# Side chains at the interface of a minibinder and a PTS EIIA domain

The target, a bacterial PTS EIIA type-2 domain-containing protein: MKIIDYLKEERIVLSLKSHTKIEAIKELATLLKDAEEITNFDVFLQDVYERENLGSTGIGNGVAIPHARSEAVKDFVIAFGRSVEGVDFNSLDGQPVKLIFLMGTHREKKLNSYLEILAHLTRLLKQQFFREALLKAPTPSAIIEEFKKIEG

The starting minibinder, 71 residues long: NEHIDKADRLLKQFAAAATTPEDKQRARELKAFLKKIKSTPMSDEEREALLEFVMFILIVLIIGVAYRASQ

Co-folded model of the target and the binder:
Amino acid sequence: MKIIDYLKEERIVLSLKSHTKIEAIKELATLLKDAEEITNFDVFLQDVYERENLGSTGIGNGVAIPHARSEAVKDFVIAFGRSVEGVDFNSLDGQPVKLIFLMGTHREKKLNSYLEILAHLTRLLKQQFFREALLKAPTPSAIIEEFKKIEG
Amino acid sequence: NEHIDKADRLLKQFAAAATTPEDKQRARELKAFLKKIKSTPMSDEEREALLEFVMFILIVLIIGVAYRASQ
Repeated sequence: MKIIDYLKEERIVLSLKSHTKIEAIKELATLLKDAEEITNFDVFLQDVYERENLGSTGIGNGVAIPHARSEAVKDFVIAFGRSVEGVDFNSLDGQPVKLIFLMGTHREKKLNSYLEILAHLTRLLKQQFFREALLKAPTPSAIIEEFKKIEG
Repeated sequence: NEHIDKADRLLKQFAAAATTPEDKQRARELKAFLKKIKSTPMSDEEREALLEFVMFILIVLIIGVAYRASQ
């Protein structure tokens, strides 16, 4: 699976207005409210909040991956948000988060397939040059291009 | 149980890869937490959610170890 096959320019925000984790998740989720993949927006958003409440998805290096396996998602959906000021996600390394990937998968997706999606995105985001490129990208299309280059 | 089996395999994988004192401590803590999840009465839905949380953390940690080894 390639992230670039699902990431759309209308699902990218380069300057999140939100200052808190809860607000940032909602701001990103709102980019997806009319997506064909979302069959019930309120259920999806609640499922993301419930998953985040179990434990932070801030993986370190300024990155968070809030997500849910939800009956309200048909297959897979992803949105990307960048915060200039950073958002506190209670991350593993204690650093504020500037790169946020909100994901949804169908609840009945096989466990291994779900874990492979998380692992794939995590591997890309561990690479410092990729994170720096995403932080510097001037447009949503530049974000798309960075994913094209690394997933190639 | 598929979730328990997968969490156990990921824990073994992380523990085997852990070389720093910090990662070894994390492996011990996650082992204890996983044992507590297995032994504590709770609904199947709640247990699966906690196991998926443990698996998420283990995947991130395993990838972190592999990344540092490749530097």

The site combined a hydrophobic helical face, formed by target Leu111, Leu115, Leu118 and Ala119, with a neighbouring patch of target Thr57, Ile59 and His67. Around these lay target Leu54 and the basic side chains of Arg51, Arg69, Arg123 and Lys126. The binder laid helix 3 across this surface, while helix 1 reached target Leu111 and Leu115.

Every structure and binding effect described here was predicted by computation, not measured. Each variant was made from, and compared with, the current lead, meaning the best design up to that point.

## The middle of helix 3 and the edge near target Leu54

The variant carrying p.Phe56Ser was predicted to fall far short of the starting design. Binder Phe56 had rested against target Thr57, Ile59, His67 and Leu118, and with serine no reliable binding arrangement emerged. A small hydroxyl-bearing side chain presumably could not replace the broad surface of the ring.

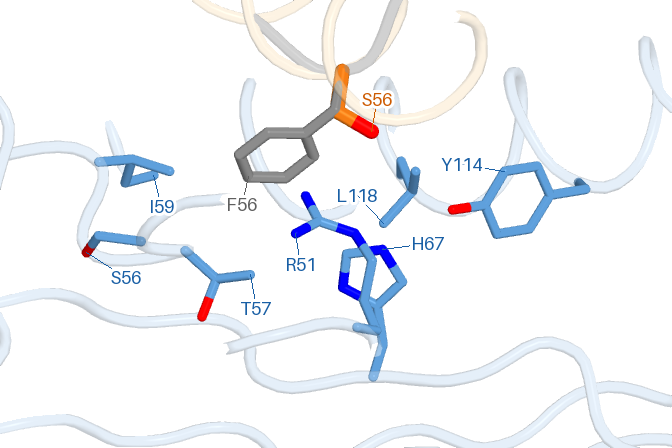
Binder p.Phe56Ser laid onto the earlier pose, with the old side chain gray, the new one orange and target residues, including Thr57, Ile59, His67 and Leu118, blue. Each close-up shows one of several predicted models, with close polar atoms joined by dashes; the text follows the consensus of the predictions, so the two can differ.

Introducing p.Ala49Glu was predicted to lower binding sharply. Binder Ala49 had only grazed target Leu54, yet the glutamate variant could not be placed with confidence. So light a contact explained little, although an alanine can mark a spot with no room for a longer, charged side chain.

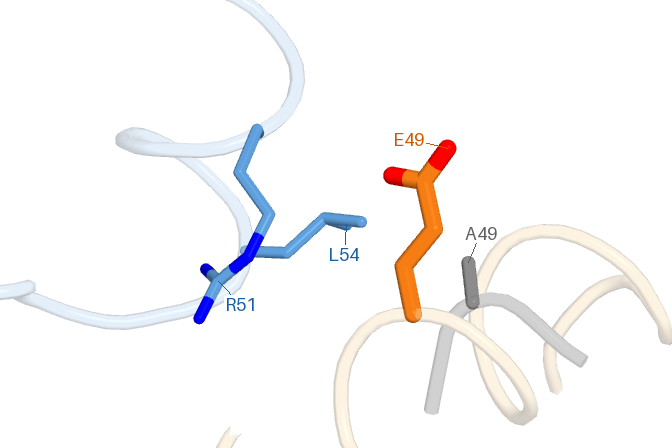
Binder p.Ala49Glu beside target Arg51 and Leu54.

The predicted affinity conferred by p.Phe53Ala exceeded that of the starting design, and this variant became the current lead. Binder Phe53 had lain against target Leu54 and Gly55, whereas alanine just brushed Arg51 and Leu54. Elsewhere, binder Lys6 gained contact with target Asn112, binder Glu48 formed a salt bridge with target Arg69, and target Leu111 met binder Glu52 while losing binder Glu2. Removing a bulky ring from the edge may have let the binder settle better overall.

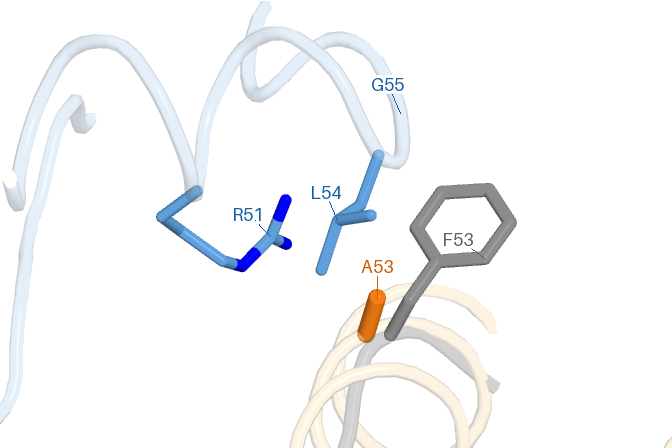
Binder p.Phe53Ala with target Arg51, Leu54 and Gly55.

## Helix 3 against the target's hydrophobic face

With p.Ile59Lys, the design greatly underperformed the current lead in predicted binding. Binder Ile59 had nestled against target Leu115 and Ala119, and the lysine variant had no dependable placement. The likely cost was bringing a charge onto a nonpolar patch that could not make up for its lost hydration.

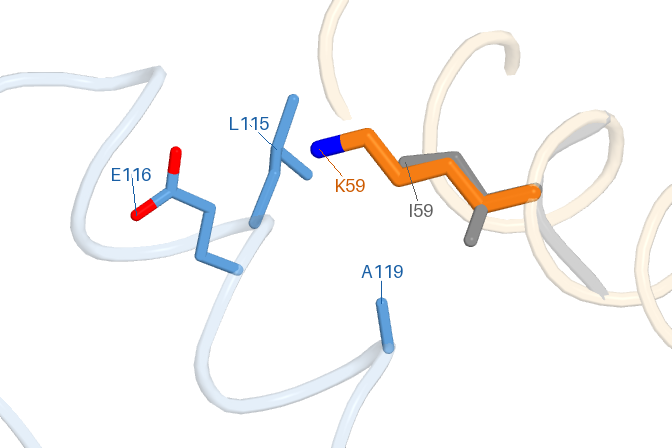
Binder p.Ile59Lys laid onto the earlier pose, near target Leu115, Glu116 and Ala119.

Introducing p.Met55Val lowered modelled binding. Binder Met55 had spanned target Leu111 and Leu115, but valine reached only Leu115, and binder Lys6 lost its contact with target Asn112. Valine kept the hydrophobic character but was apparently too short to cover both leucines.

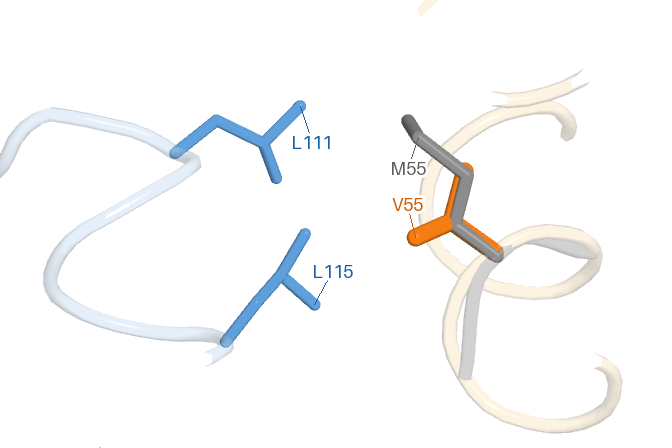
Binder p.Met55Val facing target Leu111 and Leu115.

The affinity computed for p.Ile59Ala trailed far behind that of the current lead. In place of binder Ile59's fit against target Leu115 and Ala119, there was no well-defined complex. Since alanine added no charge, the result suggested that this position needed nonpolar bulk, more than a methyl group could supply.

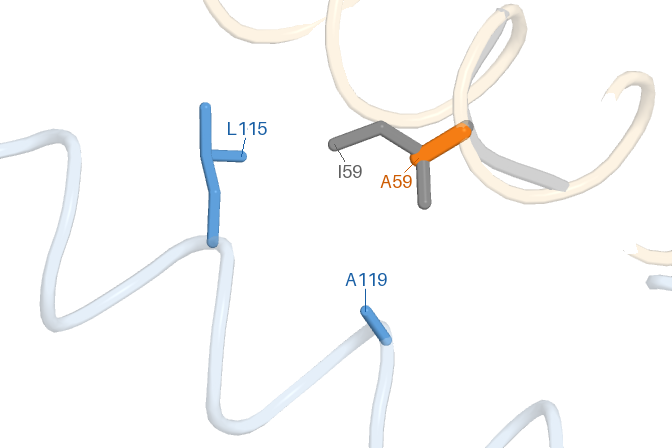
Binder p.Ile59Ala laid onto the earlier pose, with target Leu115 and Ala119.

The variant with p.Glu52Phe stood far below the current lead in predicted binding. Binder Glu52 had touched target Leu111 in the lead and had paired with target Arg69 in the starting design; with phenylalanine, the binder's position was uncertain. Despite the nearby leucine, a rigid ring may have been too bulky here, and it also removed a negative charge near the arginine.

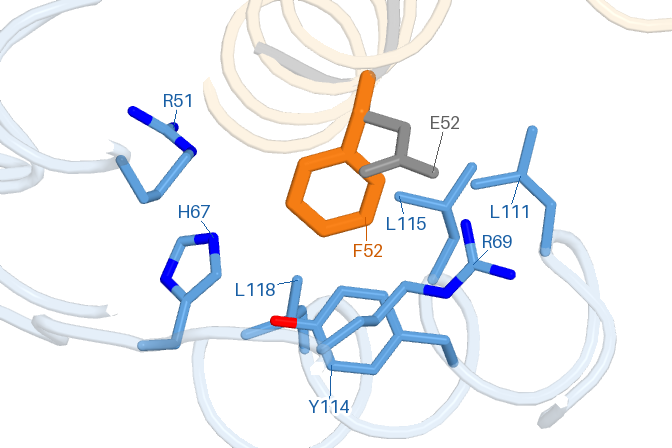
Binder p.Glu52Phe laid onto the earlier pose, among target residues including His67, Arg69, Leu111 and Tyr114.

Introducing p.Phe56Ser, this time into the lead carrying Ala53, was predicted to weaken binding greatly. The serine hydrogen-bonded to target Arg51 but kept none of the ring's packing against target Thr57, Ile59, His67 and Leu118. Binder Ala53 settled onto target Leu54, while binder Glu52 left target Leu111. The new polar contact appeared to be a poor exchange for a well-packed ring.

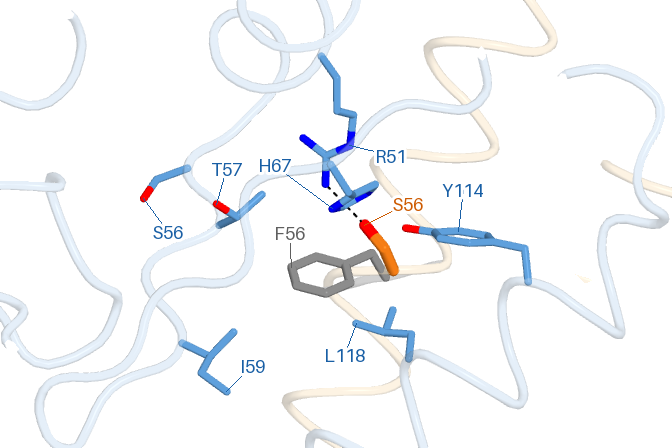
Binder p.Phe56Ser among target residues including Arg51, Thr57, Ile59, His67 and Leu118.

The expected affinity with p.Met55Arg fell far below that of the current lead. Methionine had covered target Leu111 and Leu115, whereas arginine yielded no trustworthy arrangement. Arginine had the length that valine lacked, but its charged tip probably suited the two leucines badly.

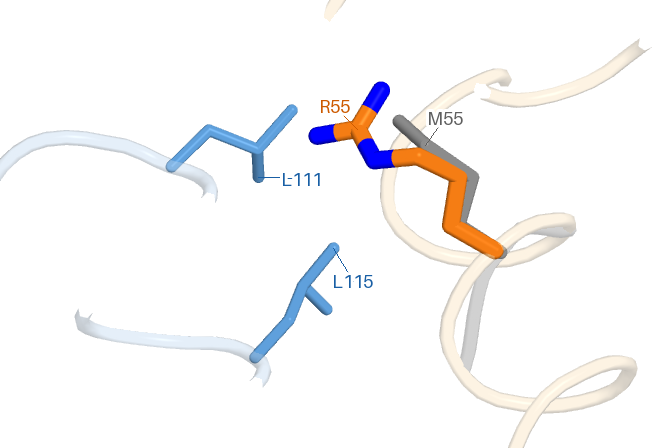
Binder p.Met55Arg laid onto the earlier pose, beside target Leu111 and Leu115.

## The rim of the interface

The change p.Tyr67Arg was predicted to underperform the current lead. Both side chains lay against target Lys126 and Gln127, so the contacts alone did not explain the difference. Placing a positive charge beside the lysine, or giving up a flat aromatic surface, could have contributed.

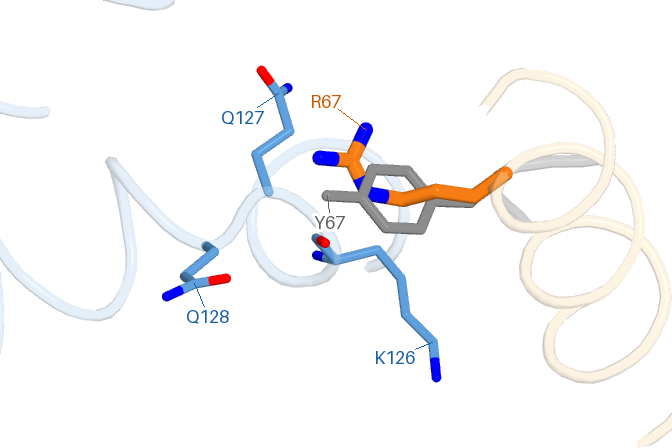
Binder p.Tyr67Arg near target Lys126, Gln127 and Gln128.

Introducing p.Glu46Arg raised predicted binding, and the change was carried forward alongside Ala53. Binder Glu46 had made no persistent target contact, and arginine only skimmed target Leu54. Binder Lys6 lost its contact with target Asn112, and binder Glu48 its salt bridge with target Arg69. These contacts did not account for the gain. One possibility was reduced repulsion within the acidic start of binder helix 3.

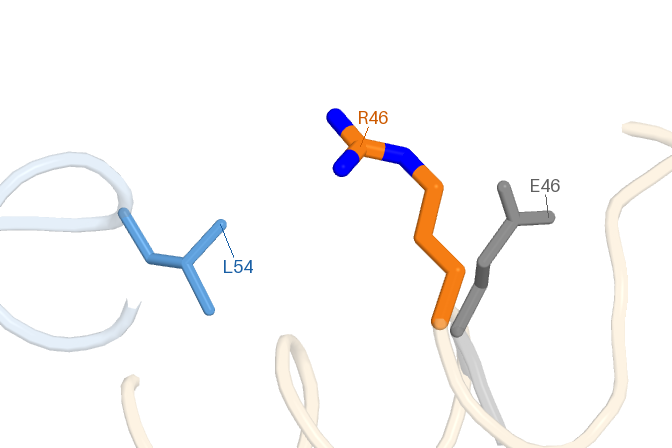
Binder p.Glu46Arg and target Leu54.

The modelled affinity conferred by p.Phe33Lys surpassed that of the current lead, so Lys33 joined Arg46 and Ala53 in a new lead. On binder helix 2, Phe33 had had no lasting contact with the target. Lysine lightly touched target Leu54, and binder Val60 gained contact with target Leu92. The benefit may have been indirect, through a small shift in how helix 3 sat.

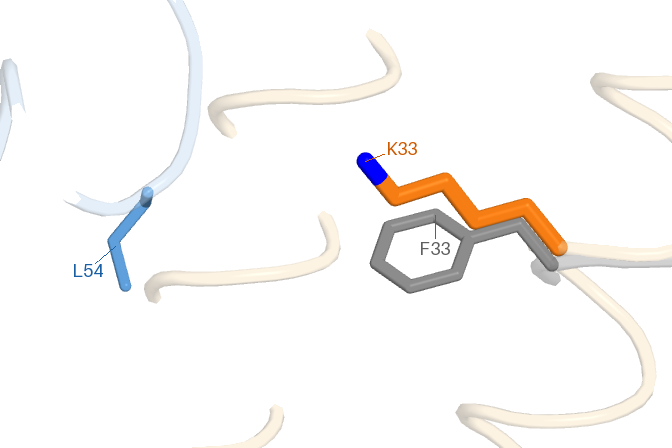
Binder p.Phe33Lys and target Leu54.

## The central contacts and helix 1

With p.Ile59Met, the design roughly matched the current lead in predicted binding, and isoleucine was retained. Methionine kept the contact with target Ala119 and exchanged target Leu115 for Leu118. Taken with the lysine and alanine variants, this suggested that binder position 59 needed a sizeable hydrophobic side chain but allowed some freedom of shape.

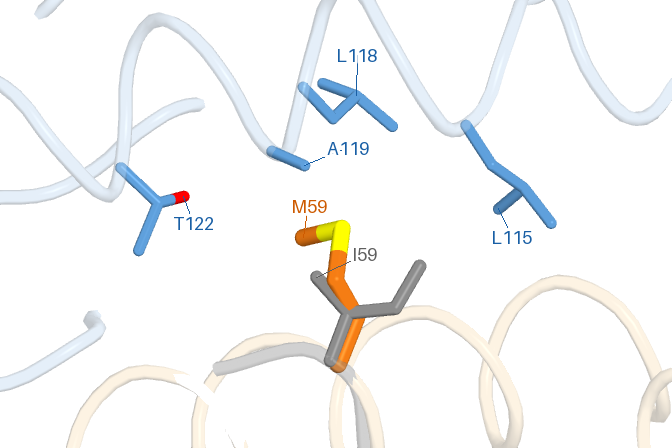
Binder p.Ile59Met with target Leu115, Leu118, Ala119 and Thr122.

Introducing p.Phe56His reduced computed binding. Histidine still lay against target Thr57, His67 and Leu118 and added a hydrogen bond to target Arg51, but it no longer reached target Ile59. Binder Tyr67 also lost contact with target Gln127. The penalty was smaller than with serine, consistent with a smaller, more polar ring preserving only part of phenylalanine's packing.

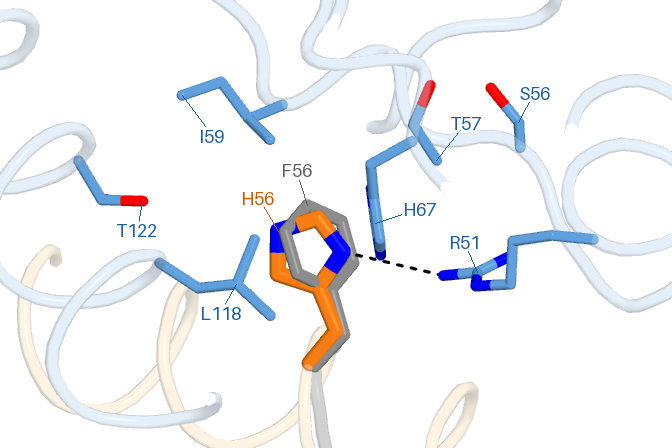
Binder p.Phe56His among target residues including Arg51, Thr57, Ile59, His67 and Leu118.

The predicted affinity with p.His3Tyr about equalled that of the current lead, which kept its histidine. On binder helix 1, either ring rested against target Leu111. Tyrosine added a hydrogen bond to target Arg69, while binder Glu52 lost contact with target Leu111. The gain and loss may have cancelled, or the new bond may have offered little over bonding to water.

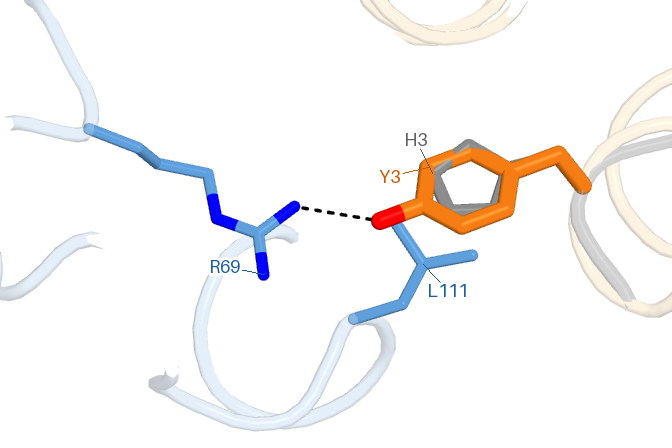
Binder p.His3Tyr beside target Arg69 and Leu111.

## A binder loop and the margins of helix 3

The variant carrying p.Pro41Lys stood about level with the current lead in modelled binding and was not adopted. Position 41 lay in the loop between binder helices 2 and 3, where neither proline nor lysine made sustained contact with the target. Its distance from the site probably explained the tolerance.

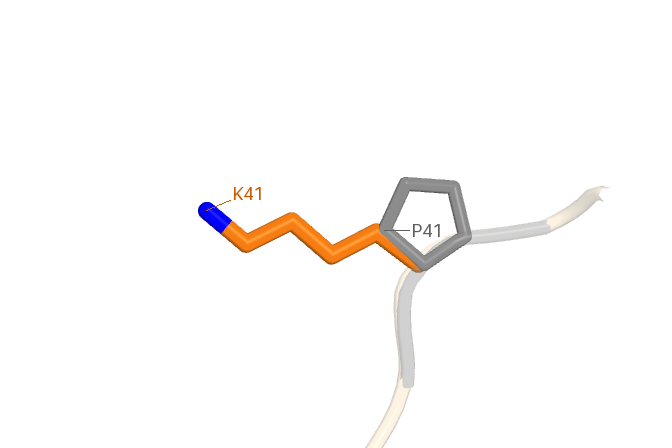
Binder p.Pro41Lys, with no target residue close enough to be drawn.

Introducing p.Ala53Asp was predicted to leave binding essentially intact, and alanine stayed. Where alanine had only brushed target Arg51 and Leu54, aspartate pressed against both and formed a salt bridge with Arg51. The cost of stripping water from the two charges may have offset their attraction.

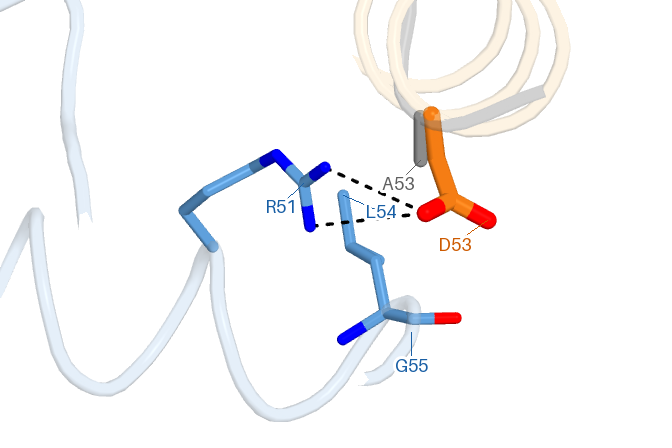
Binder p.Ala53Asp with target Arg51, Leu54 and Gly55.

The affinity computed for p.Ala53Thr was about equal to that of the current lead, which remained in place. Threonine also made fuller contact with target Arg51 and Leu54 than alanine had. Binder position 53 thus seemed to accept compact side chains of quite different chemistry, without rewarding the extra contact.

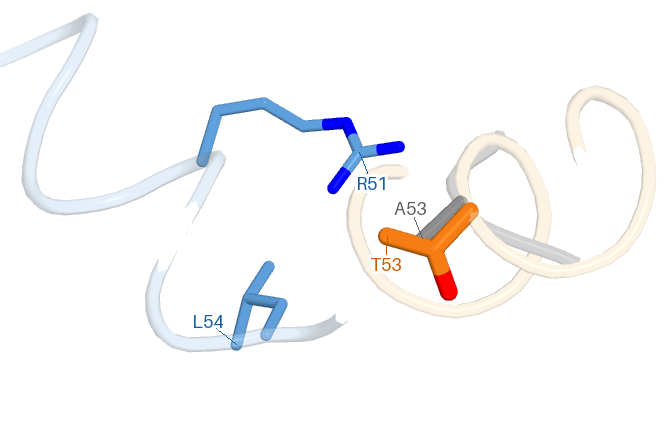
Binder p.Ala53Thr beside target Arg51 and Leu54.

The change p.Tyr67Trp was predicted to perform much like the current lead, and tyrosine was kept. Tryptophan maintained the contact with target Lys126 but not that with Gln127. Since arginine had kept both and fared worse, an uncharged aromatic face beside the lysine probably mattered more than reaching the glutamine.

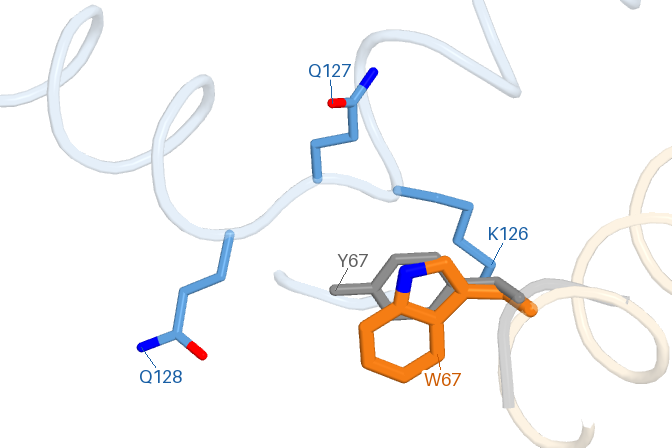
Binder p.Tyr67Trp near target Lys126, Gln127 and Gln128.

## The whole interface

The best design overall: NEHIDKADRLLKQFAAAATTPEDKQRARELKAKLKKIKSTPMSDERREALLEAVMFILIVLIIGVAYRASQ

This design carried p.Phe33Lys, p.Glu46Arg and p.Phe53Ala. Its predicted binding was far better than that of the start, and its interface was modelled with confidence. All three changes lay outside the hydrophobic centre. In this complex, binder Glu2, His3 and Lys6 gathered around target Leu111, with Lys6 also touching target Leu115 and hydrogen-bonding to target Asn112. Binder Leu50 met target Leu54, and binder Glu52 lay against target Leu111 while forming a salt bridge with target Arg69.

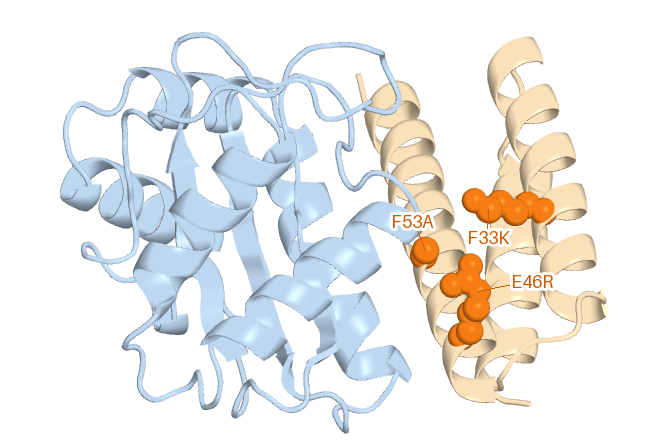
The whole final complex, with the target pale blue, the binder pale orange and the side chains that differed from the start shown as orange spheres.

The predictions favored an interface carried by the hydrophobic face of binder helix 3. This meant phenylalanine at position 56 against target Thr57, Ile59, His67 and Leu118, a long nonpolar methionine at 55 across target Leu111 and Leu115, and isoleucine or methionine at 59 beside target Ala119. Binder Val60 extended that face to target Ile59 and Leu92, and binder Ile63 to target Ala119, Thr122 and Arg123, although neither position was varied.

Around this centre, the predictions favored alanine at binder position 49, glutamate at 52, a compact residue at 53 and an aromatic ring at 67. They also preferred lysine at 33 and arginine at 46, for less clear reasons. They argued against shortening the side chains at binder positions 55, 56 and 59, against positive charge at 55, 59 or 67, against glutamate at 49, and against phenylalanine at 52 or 53. Side chains that brought a new hydrogen bond or salt bridge of their own gave no predicted gain, and none made up for lost packing at the centre.